# Side-chain swaps in a nanobody against a Lokiarchaeota protein

The target was the Metanogen output domain-containing protein of a Candidatus Lokiarchaeota archaeon, or possibly one domain of it.

Target sequence: MKKNKRVKQLKFIASIFNLALNEIQDTLGFETLTMIFRRVGEASGLSIAEKFKGRYTTIKDFGNALIRYVINPIIGDGKSQLIEEGDKIIFKLDACPYKKAGGFPIQDMSFFCHYTEGMIDTAIKTAFPDLNYQTNPAKLIANGCEHCKFVISKQI

Starting nanobody, numbered sequentially like the target: QVQLQESGGGLVQAGGSLRLSCAASGSIFSPLFMGWYRQAPGKEREFVAAITIKGITNYADSVKGRFTISRDNAKNTVYLQMNSLKPEDTAVYYCAVNLRGMPGKRYWGQGTQVTVSS

Predicted complex (target, then binder):
Amino acid sequence: MKKNKRVKQLKFIASIFNLALNEIQDTLGFETLTMIFRRVGEASGLSIAEKFKGRYTTIKDFGNALIRYVINPIIGDGKSQLIEEGDKIIFKLDACPYKKAGGFPIQDMSFFCHYTEGMIDTAIKTAFPDLNYQTNPAKLIANGCEHCKFVISKQI
Amino acid sequence: QVQLQESGGGLVQAGGSLRLSCAASGSIFSPLFMGWYRQAPGKEREFVAAITIKGITNYADSVKGRFTISRDNAKNTVYLQMNSLKPEDTAVYYCAVNLRGMPGKRYWGQGTQVTVSS
Repeated sequence: MKKNKRVKQLKFIASIFNLALNEIQDTLGFETLTMIFRRVGEASGLSIAEKFKGRYTTIKDFGNALIRYVINPIIGDGKSQLIEEGDKIIFKLDACPYKKAGGFPIQDMSFFCHYTEGMIDTAIKTAFPDLNYQTNPAKLIANGCEHCKFVISKQI
Repeated sequence: QVQLQESGGGLVQAGGSLRLSCAASGSIFSPLFMGWYRQAPGKEREFVAAITIKGITNYADSVKGRFTISRDNAKNTVYLQMNSLKPEDTAVYYCAVNLRGMPGKRYWGQGTQVTVSS
């Protein structure tokens, strides 16, 4: 009974959220929607970095913590991993977080990829401000790929 | 694009204090990160201090307890209060900014000289 009431409340909020997404897109355009989600991702990344403050000394260990405590709880255990390739660190996601979290379909789901990129990039930059790294999307499920890949590489 | 105006550098005796300022203008995007880096002659540029839009601070170990970073979000301005200055703090100090919604792009000031005499 209590859990069923909570699920109904969450479904109500989710429906309002999707209606708001459609209104933002219809009124202000898709580019505005992507900018909003990038900024929301950045806010989430700041919160995560504050929560993890002082616990991890390398980007690798921090990235594995992001996988374990933030990403996998949404998309499923074992559905994401951190890969090292030379001097790059890659977040590989085998499922779309937006779909797994129960996001309603809109025609172009790539707006949500800006949240994920913003969250990862901001968390790392906040925790390791002395390192000059950036995060770039290399492959996206929203673009028809089998996986999402967010590549962390050193800025020159 | 964004313009960074630094001020407050100069010559000071060891044990003295200086306050650096850097104002960001020319962009509709507010600064996510603002910070200070420094470069001494013959050395690589090194991190000094940074502060996020939410006030999360980080300091290099060499300046902890002596330097304090702060920001005024209404003015898009970052400050570095430098106390108990040492000759080893002598460097050109650079303001650095990353803007909200502008992934990965860092903007640099022209630098301001800080010289600490013994």

All structures and outcomes here were computed, and none was confirmed by experiment.

## 1. Arg106 to Asn

Swapping the nanobody's Arg106 to Asn left the mutant behind the starting design in the prediction. This CDR3 arginine had only grazed the target's Pro129 and Asn132, yet with asparagine no reliable complex emerged. Its length or positive charge may have mattered more than those faint contacts suggested.

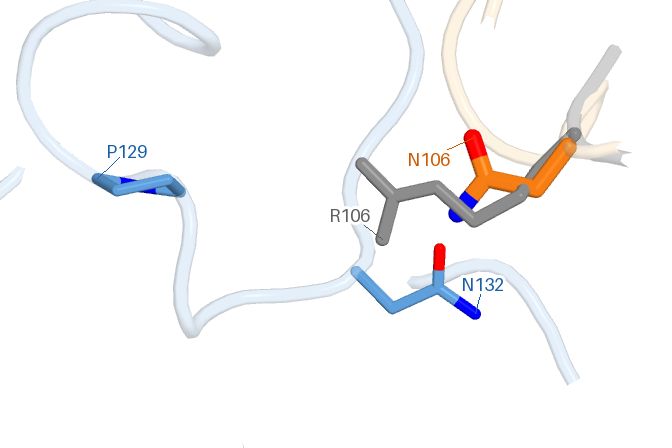
Arg106 to Asn overlaid on the earlier pose, with the old side chain gray, the new one orange and target Pro129 and Asn132 blue. Only one of the repeated predictions is pictured each time, with dashes for its possible hydrogen bonds; the text counts only contacts that most of the models share.

## 2. Met102 to Gly

Met102 to Gly, in CDR3, also came out behind. Methionine had merely brushed the target's Glu42, so lost contacts hardly explained why the mutant could not be placed with confidence. The starting design remained the current lead.

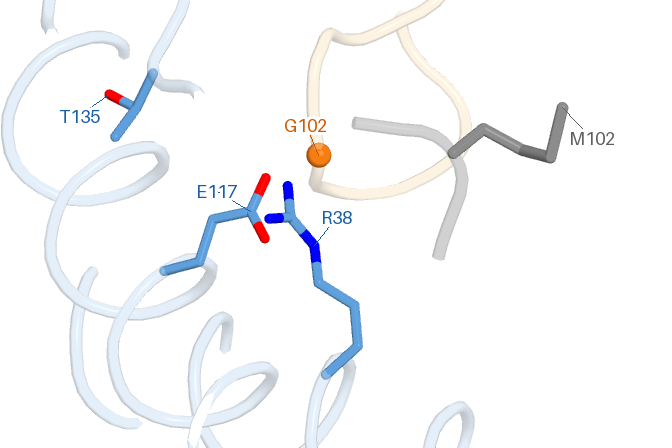
Met102 to Gly overlaid on the earlier pose, with target Arg38, Glu117 and Thr135.

## 3. Ala50 to Val, Ile56 to Ser, Gly104 to Ser

Together, Ala50 to Val, Ile56 to Ser and Gly104 to Ser came out ahead and became the current lead. In CDR2, the larger Val50 packed against the target's Pro129, which alanine had scarcely reached. Ser56 traded packing on target Leu46 and Thr126 for a hydrogen bond to Glu50, while Ser104 in CDR3 made only glancing contacts, as glycine had.

Elsewhere, the nanobody's Phe29 left target Met35, and its Asn58 lost a hydrogen bond to the target's Thr126 backbone. This mutant alone could not apportion credit among the swaps.

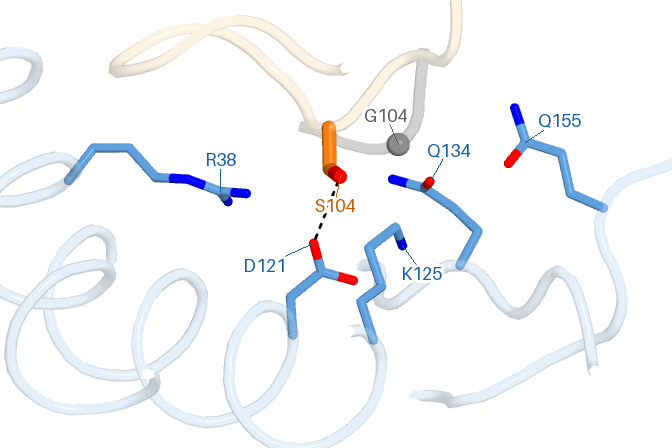
Gly104 to Ser, with target Arg38, Asp121, Lys125, Gln134 and Gln155.

## 4. Arg100 to Asn

With Arg100 changed to Asn, the prediction fell far behind the current lead. The CDR3 arginine had packed against the target's Arg39 despite their like charges. Asparagine removed that repulsion but gave no dependable pose, so relieving the charge was apparently not enough.

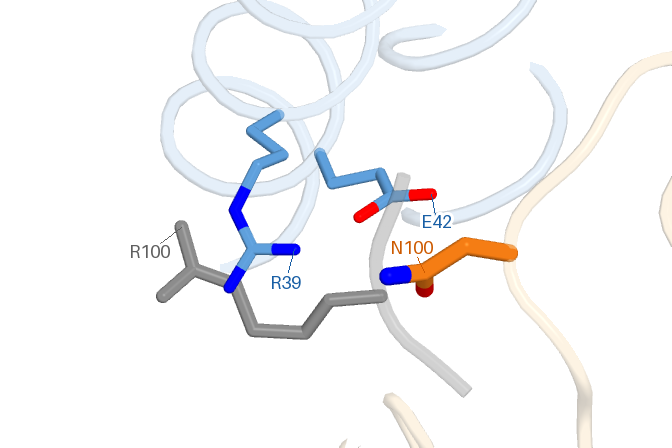
Arg100 to Asn, with target Arg39 and Glu42.

## 5. Arg106 to Lys

Arg106 to Lys came out about level, and the current lead stayed. Lysine lightly touched the target's Asn132 and Gln155, where arginine had skimmed Pro129 and Asn132. The nanobody's Leu32 and Lys54 gained packing on target Thr122 and Leu46, respectively, while its Thr57 lost a backbone hydrogen bond to Lys53. Set beside asparagine, lysine suggested that a long, positive side chain suited this position.

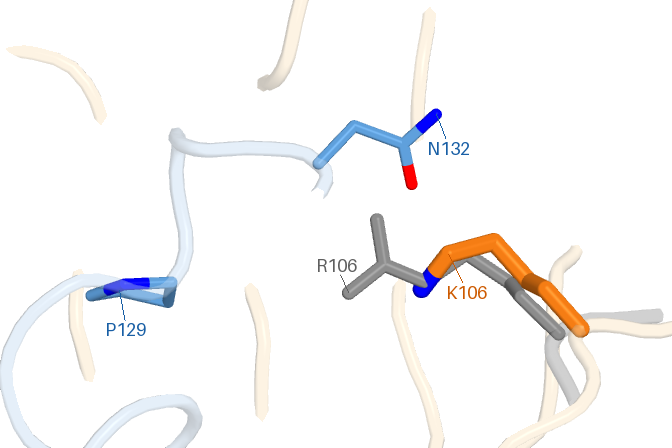
Arg106 to Lys, with target Pro129 and Asn132.

## 6. Leu99 to Lys, Gly101 to Leu, Ser104 to Asn

The CDR3 swaps Leu99 to Lys, Gly101 to Leu and Ser104 to Asn put the mutant far behind, without a credible pose. Leu99 had made no consistent contact and Ser104 only faint ones, but Gly101's backbone had hydrogen-bonded to the target's Glu42. Glycine permits backbone shapes that leucine resists, which offered one possible explanation, though any of the swaps could have been responsible.

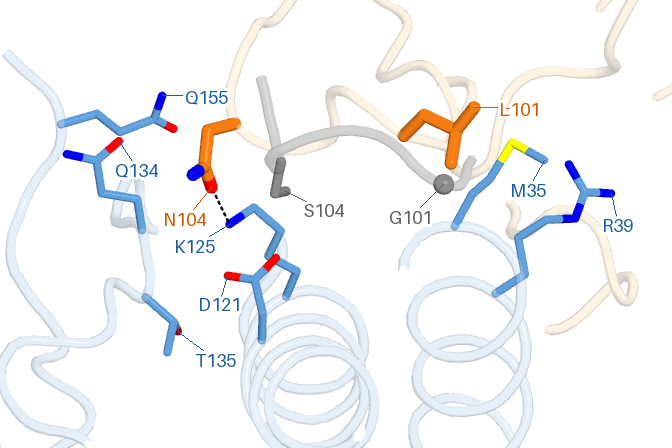
Ser104 to Asn and Gly101 to Leu, with target residues including Arg39, Asp121 and Lys125.

## 7. Met102 to Gly

Made on the current lead, Met102 to Gly came out ahead and was kept. Methionine had grazed the target's Arg38, and glycine grazed Arg38 and Glu42. Farther away, the nanobody's Asn58 regained its hydrogen bond to the target's Thr126 backbone. The same swap had fallen behind in the starting design, so its effect evidently depended on the rest of the sequence.

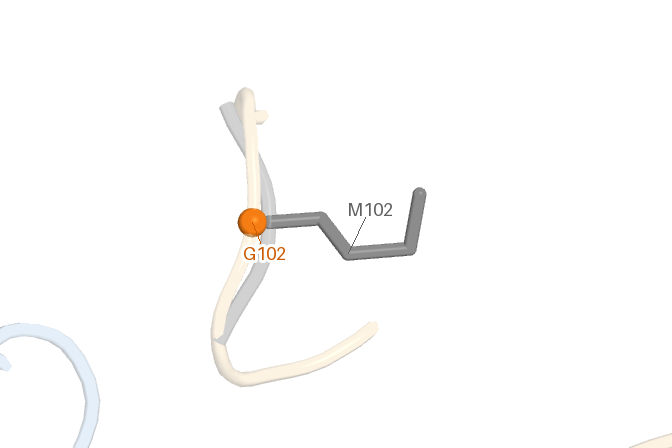
Met102 to Gly, with no target residue near enough to draw.

## 8. Ser56 to Ile

Returning Ser56 to Ile set the prediction behind. Isoleucine recovered its packing on the target's Leu46 and Thr126 but gave up the hydrogen bond to Glu50. The nanobody's Lys54 also gained packing on Leu46, while its Arg100 lost a salt bridge to Glu42. This reversal isolated one of the earlier swaps and suggested that a polar partner for Glu50 was worth more than extra hydrophobic contact.

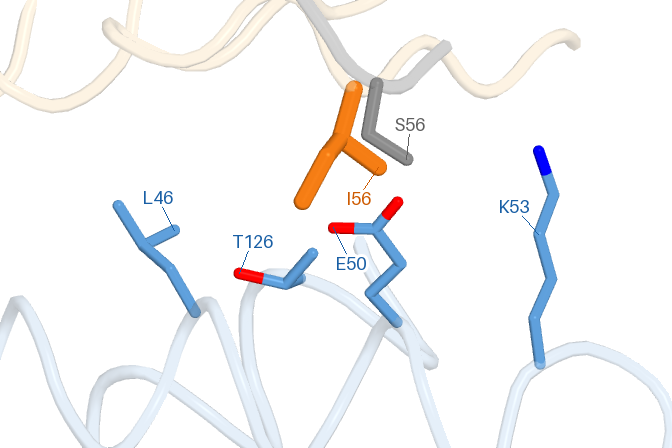
Ser56 to Ile, with target Leu46, Glu50, Lys53 and Thr126.

## 9. Leu32 to Arg

Leu32 to Arg, in CDR1, landed far behind. Leucine had nestled against the target's Glu42, Leu46 and Thr122, all on helices, and the mutant had no convincing placement. Although Glu42 might seem to invite a positive partner, the spot probably could not accommodate a long, charged side chain in place of a compact, nonpolar one.

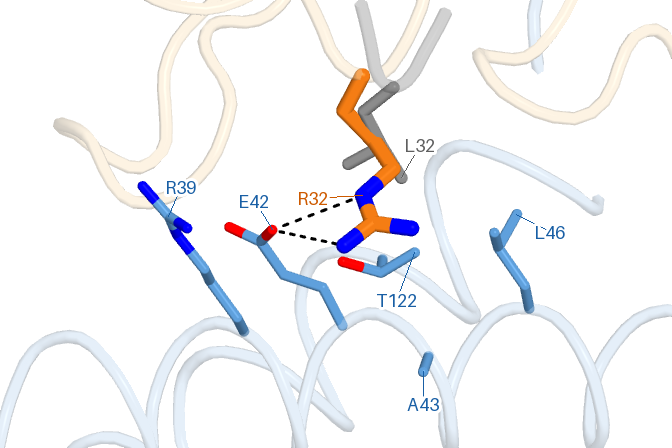
Leu32 to Arg, with target Arg39, Glu42, Ala43, Leu46 and Thr122.

## 10. Phe33 to Ile

Phe33 to Ile moved the prediction ahead and gave a new current lead. The smaller CDR1 side chain still packed on the target's Lys125 but released Thr126. In CDR3, Asn98 gained packing on Lys125, while Ser104 gained a backbone hydrogen bond to it and packing on target Gln134.

Removing the ring may have let CDR3 settle closer. That apparently outweighed losing the hydrogen bond from nanobody Asn58 to target Thr126 and the salt bridge from nanobody Arg100 to target Glu42.

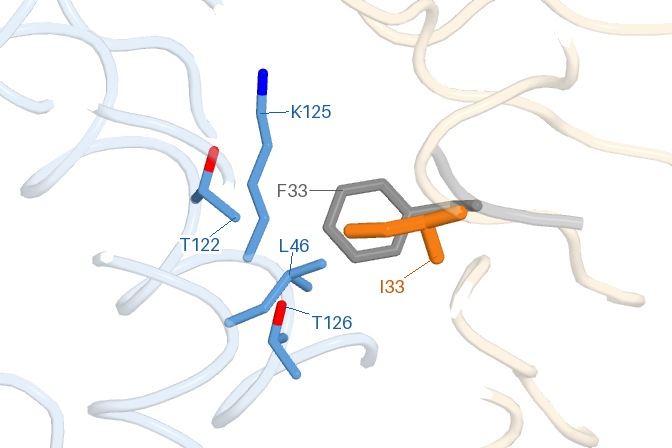
Phe33 to Ile, with target Leu46, Thr122, Lys125 and Thr126.

## 11. Asn58 to Ile, Leu99 to Ile, Gly101 to Ser

Combining Asn58 to Ile, Leu99 to Ile and Gly101 to Ser left the mutant far behind, its position on the target uncertain. Asn58 in CDR2 had lightly touched target Thr126, Ala127 and Pro129, and Leu99 had brushed Glu42. Replacing Gly101, with its backbone bond to Glu42, again accompanied a large setback, but the other swaps prevented a firm attribution.

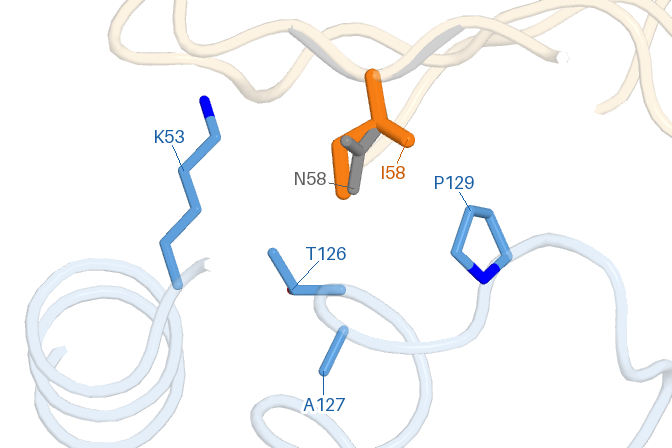
Asn58 to Ile overlaid on the earlier pose, with target Lys53, Thr126, Ala127 and Pro129.

## 12. Thr57 to Asn, Pro103 to Leu, Arg106 to Asn

Thr57 to Asn, Pro103 to Leu and Arg106 to Asn together came out far behind and yielded no trustworthy complex. Thr57 in CDR2 had made a backbone hydrogen bond to the target's Lys53, while Pro103 had no lasting contact. Arg106 by now hydrogen-bonded to the backbones of target Pro129 and Leu131, and through its own backbone to Gln155. The shorter asparagine probably could not span that loop, although its share of the loss was unknown.

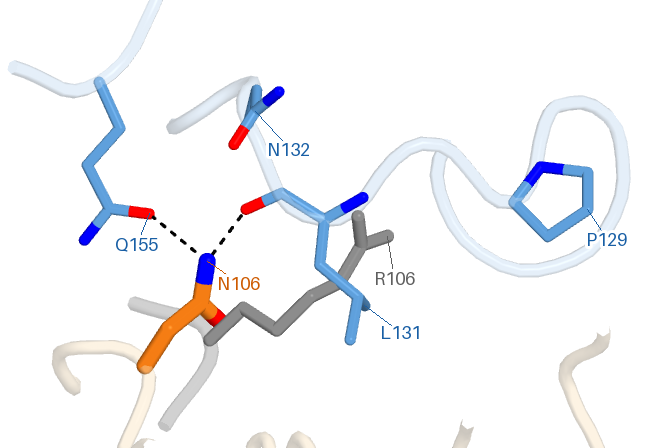
Arg106 to Asn, with target Pro129, Leu131, Asn132 and Gln155.

## 13. Ser104 to Arg

Ser104 to Arg dropped the prediction far behind. Serine had hydrogen-bonded to the target's Asp121, Lys125 and the backbone of Thr135. Arginine kept the backbone bond to Lys125 and the packing on Gln134, but exchanged the other bonds for a salt bridge to Glu117, close to the target's positive Arg38.

The nanobody's Asn98 also lost its packing on Lys125, and its Arg106 lost bonds to Pro129 and Gln155. A new salt bridge seemed poor compensation for the network around a small hydroxyl.

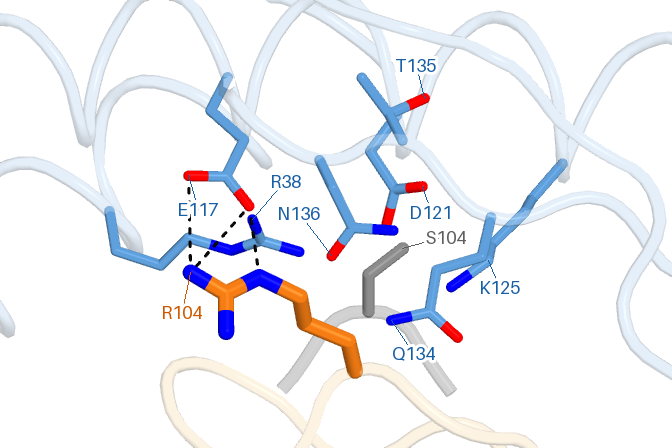
Ser104 to Arg, with target residues including Arg38, Glu117, Asp121 and Lys125.

## 14. Pro103 to Ala

Pro103 to Ala finished far behind as well. Neither residue made steady contact with the target, so the contacts did not explain the result. Proline restricts the backbone and may have held CDR3 in a shape that positioned neighboring Ser104.

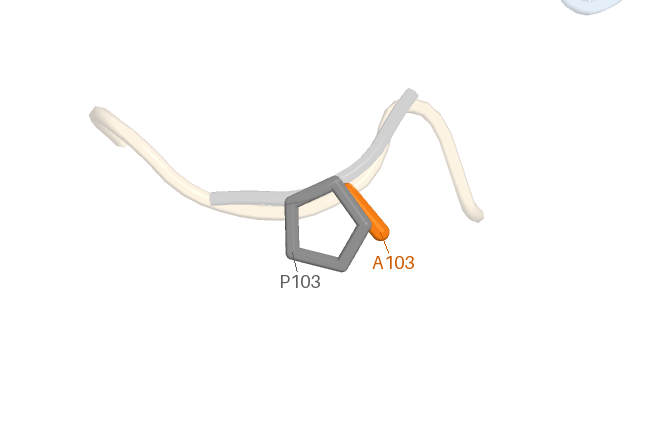
Pro103 to Ala, with no target residue within drawing range.

## 15. Arg106 to Asp

Changing Arg106 to Asp placed the mutant far behind. Aspartate formed a salt bridge with the target's Lys125 but abandoned the bonds to Pro129, Leu131 and Gln155. The nanobody's Ser104 also lost hydrogen bonds to Asp121 and Lys125. A carboxylate cannot donate hydrogen bonds to backbone carbonyls as arginine can, and it may have drawn Lys125 away from the serine.

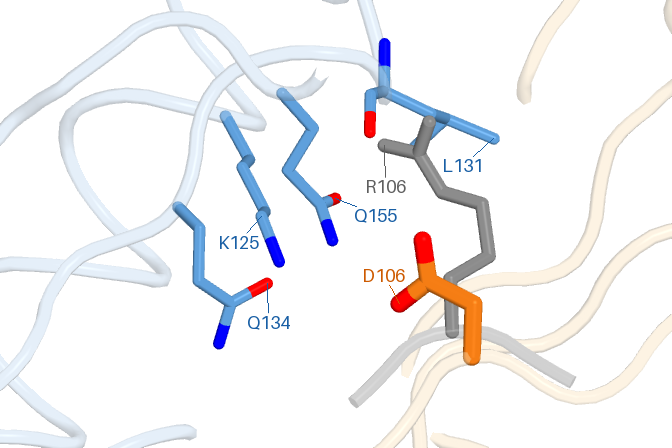
Arg106 to Asp, the old nanobody overlaid on the new pose, with target Lys125, Leu131, Gln134 and Gln155.

## 16. Arg100 to Ser

Arg100 to Ser came out ahead and became the current lead. Where arginine had pressed a like charge against the target's Arg39, serine hydrogen-bonded to both Arg39 and Glu42. The nanobody's Phe29 also regained its packing on Met35. A hydroxyl can both donate and accept, which suited these oppositely charged partners. Since neutral asparagine had fallen far behind in an earlier design, small size and geometry probably mattered too.

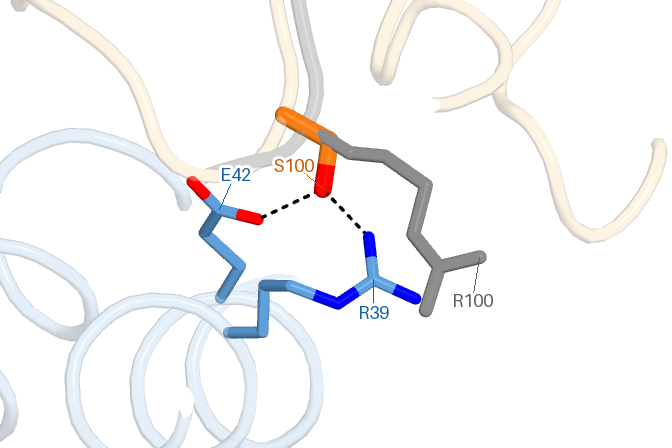
Arg100 to Ser, with target Arg39 and Glu42.

## 17. Ser100 to Glu

Ser100 to Glu came out far behind. Serine's bonds to the target's Arg39 and Glu42 gave way to an uncertain pose. Glutamate could in principle pair with Arg39, but it was bulkier and would likely have repelled Glu42.

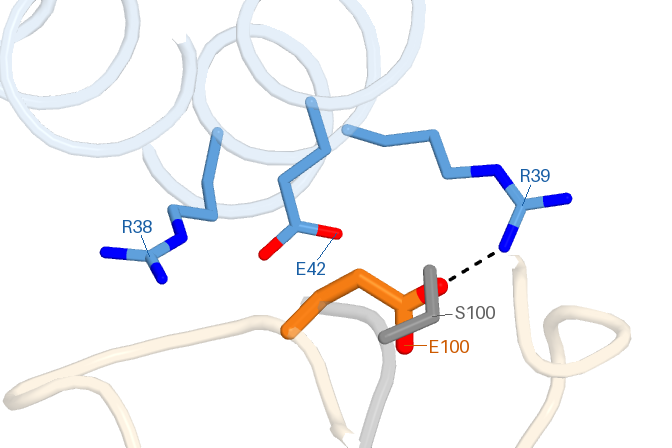
Ser100 to Glu, with target Arg38, Arg39 and Glu42.

## What the predictions favored

The best design overall came from mutant 16, far ahead of the start and with a confidently predicted interface. It carried Phe33 to Ile, Ala50 to Val, Ile56 to Ser, Arg100 to Ser, Met102 to Gly and Gly104 to Ser.

Final nanobody: QVQLQESGGGLVQAGGSLRLSCAASGSIFSPLIMGWYRQAPGKEREFVAVITIKGSTNYADSVKGRFTISRDNAKNTVYLQMNSLKPEDTAVYYCAVNLSGGPSKRYWGQGTQVTVSS

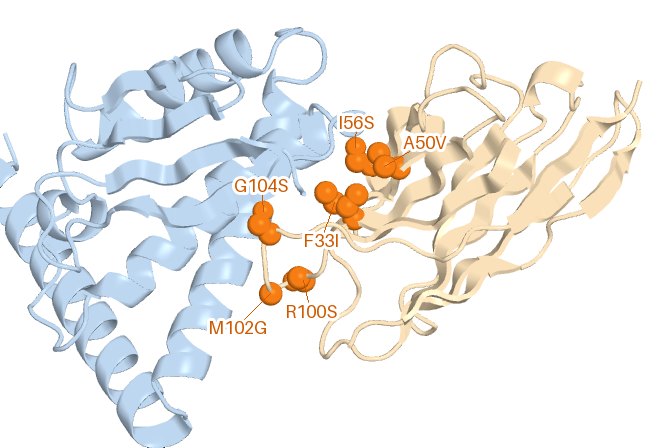
The final complex, with the target pale blue, the nanobody pale orange and side chains changed from the start as orange spheres.

The predictions favored small hydroxyls facing the target's charged helical residues: nanobody Ser56 at Glu50, Ser100 at Arg39 and Glu42, and Ser104 at Asp121 and Lys125. They also favored moderately sized nonpolar side chains in CDR1, with Leu32 against target Leu46 and Thr122, and Ile33 against Lys125. The target's Pro129 loop was held by the nanobody's Tyr37, Phe47 and Val50, none tested alone, and by position 106, which did best with a long, positive side chain.

Within CDR3, the predictions favored keeping Pro103 and, less certainly, Gly101, while Gly102 helped only after other changes. They disfavored arginine at nanobody positions 32 and 104, isoleucine at 56, and asparagine or an acidic side chain at 100 or 106, even where a new salt bridge was on offer.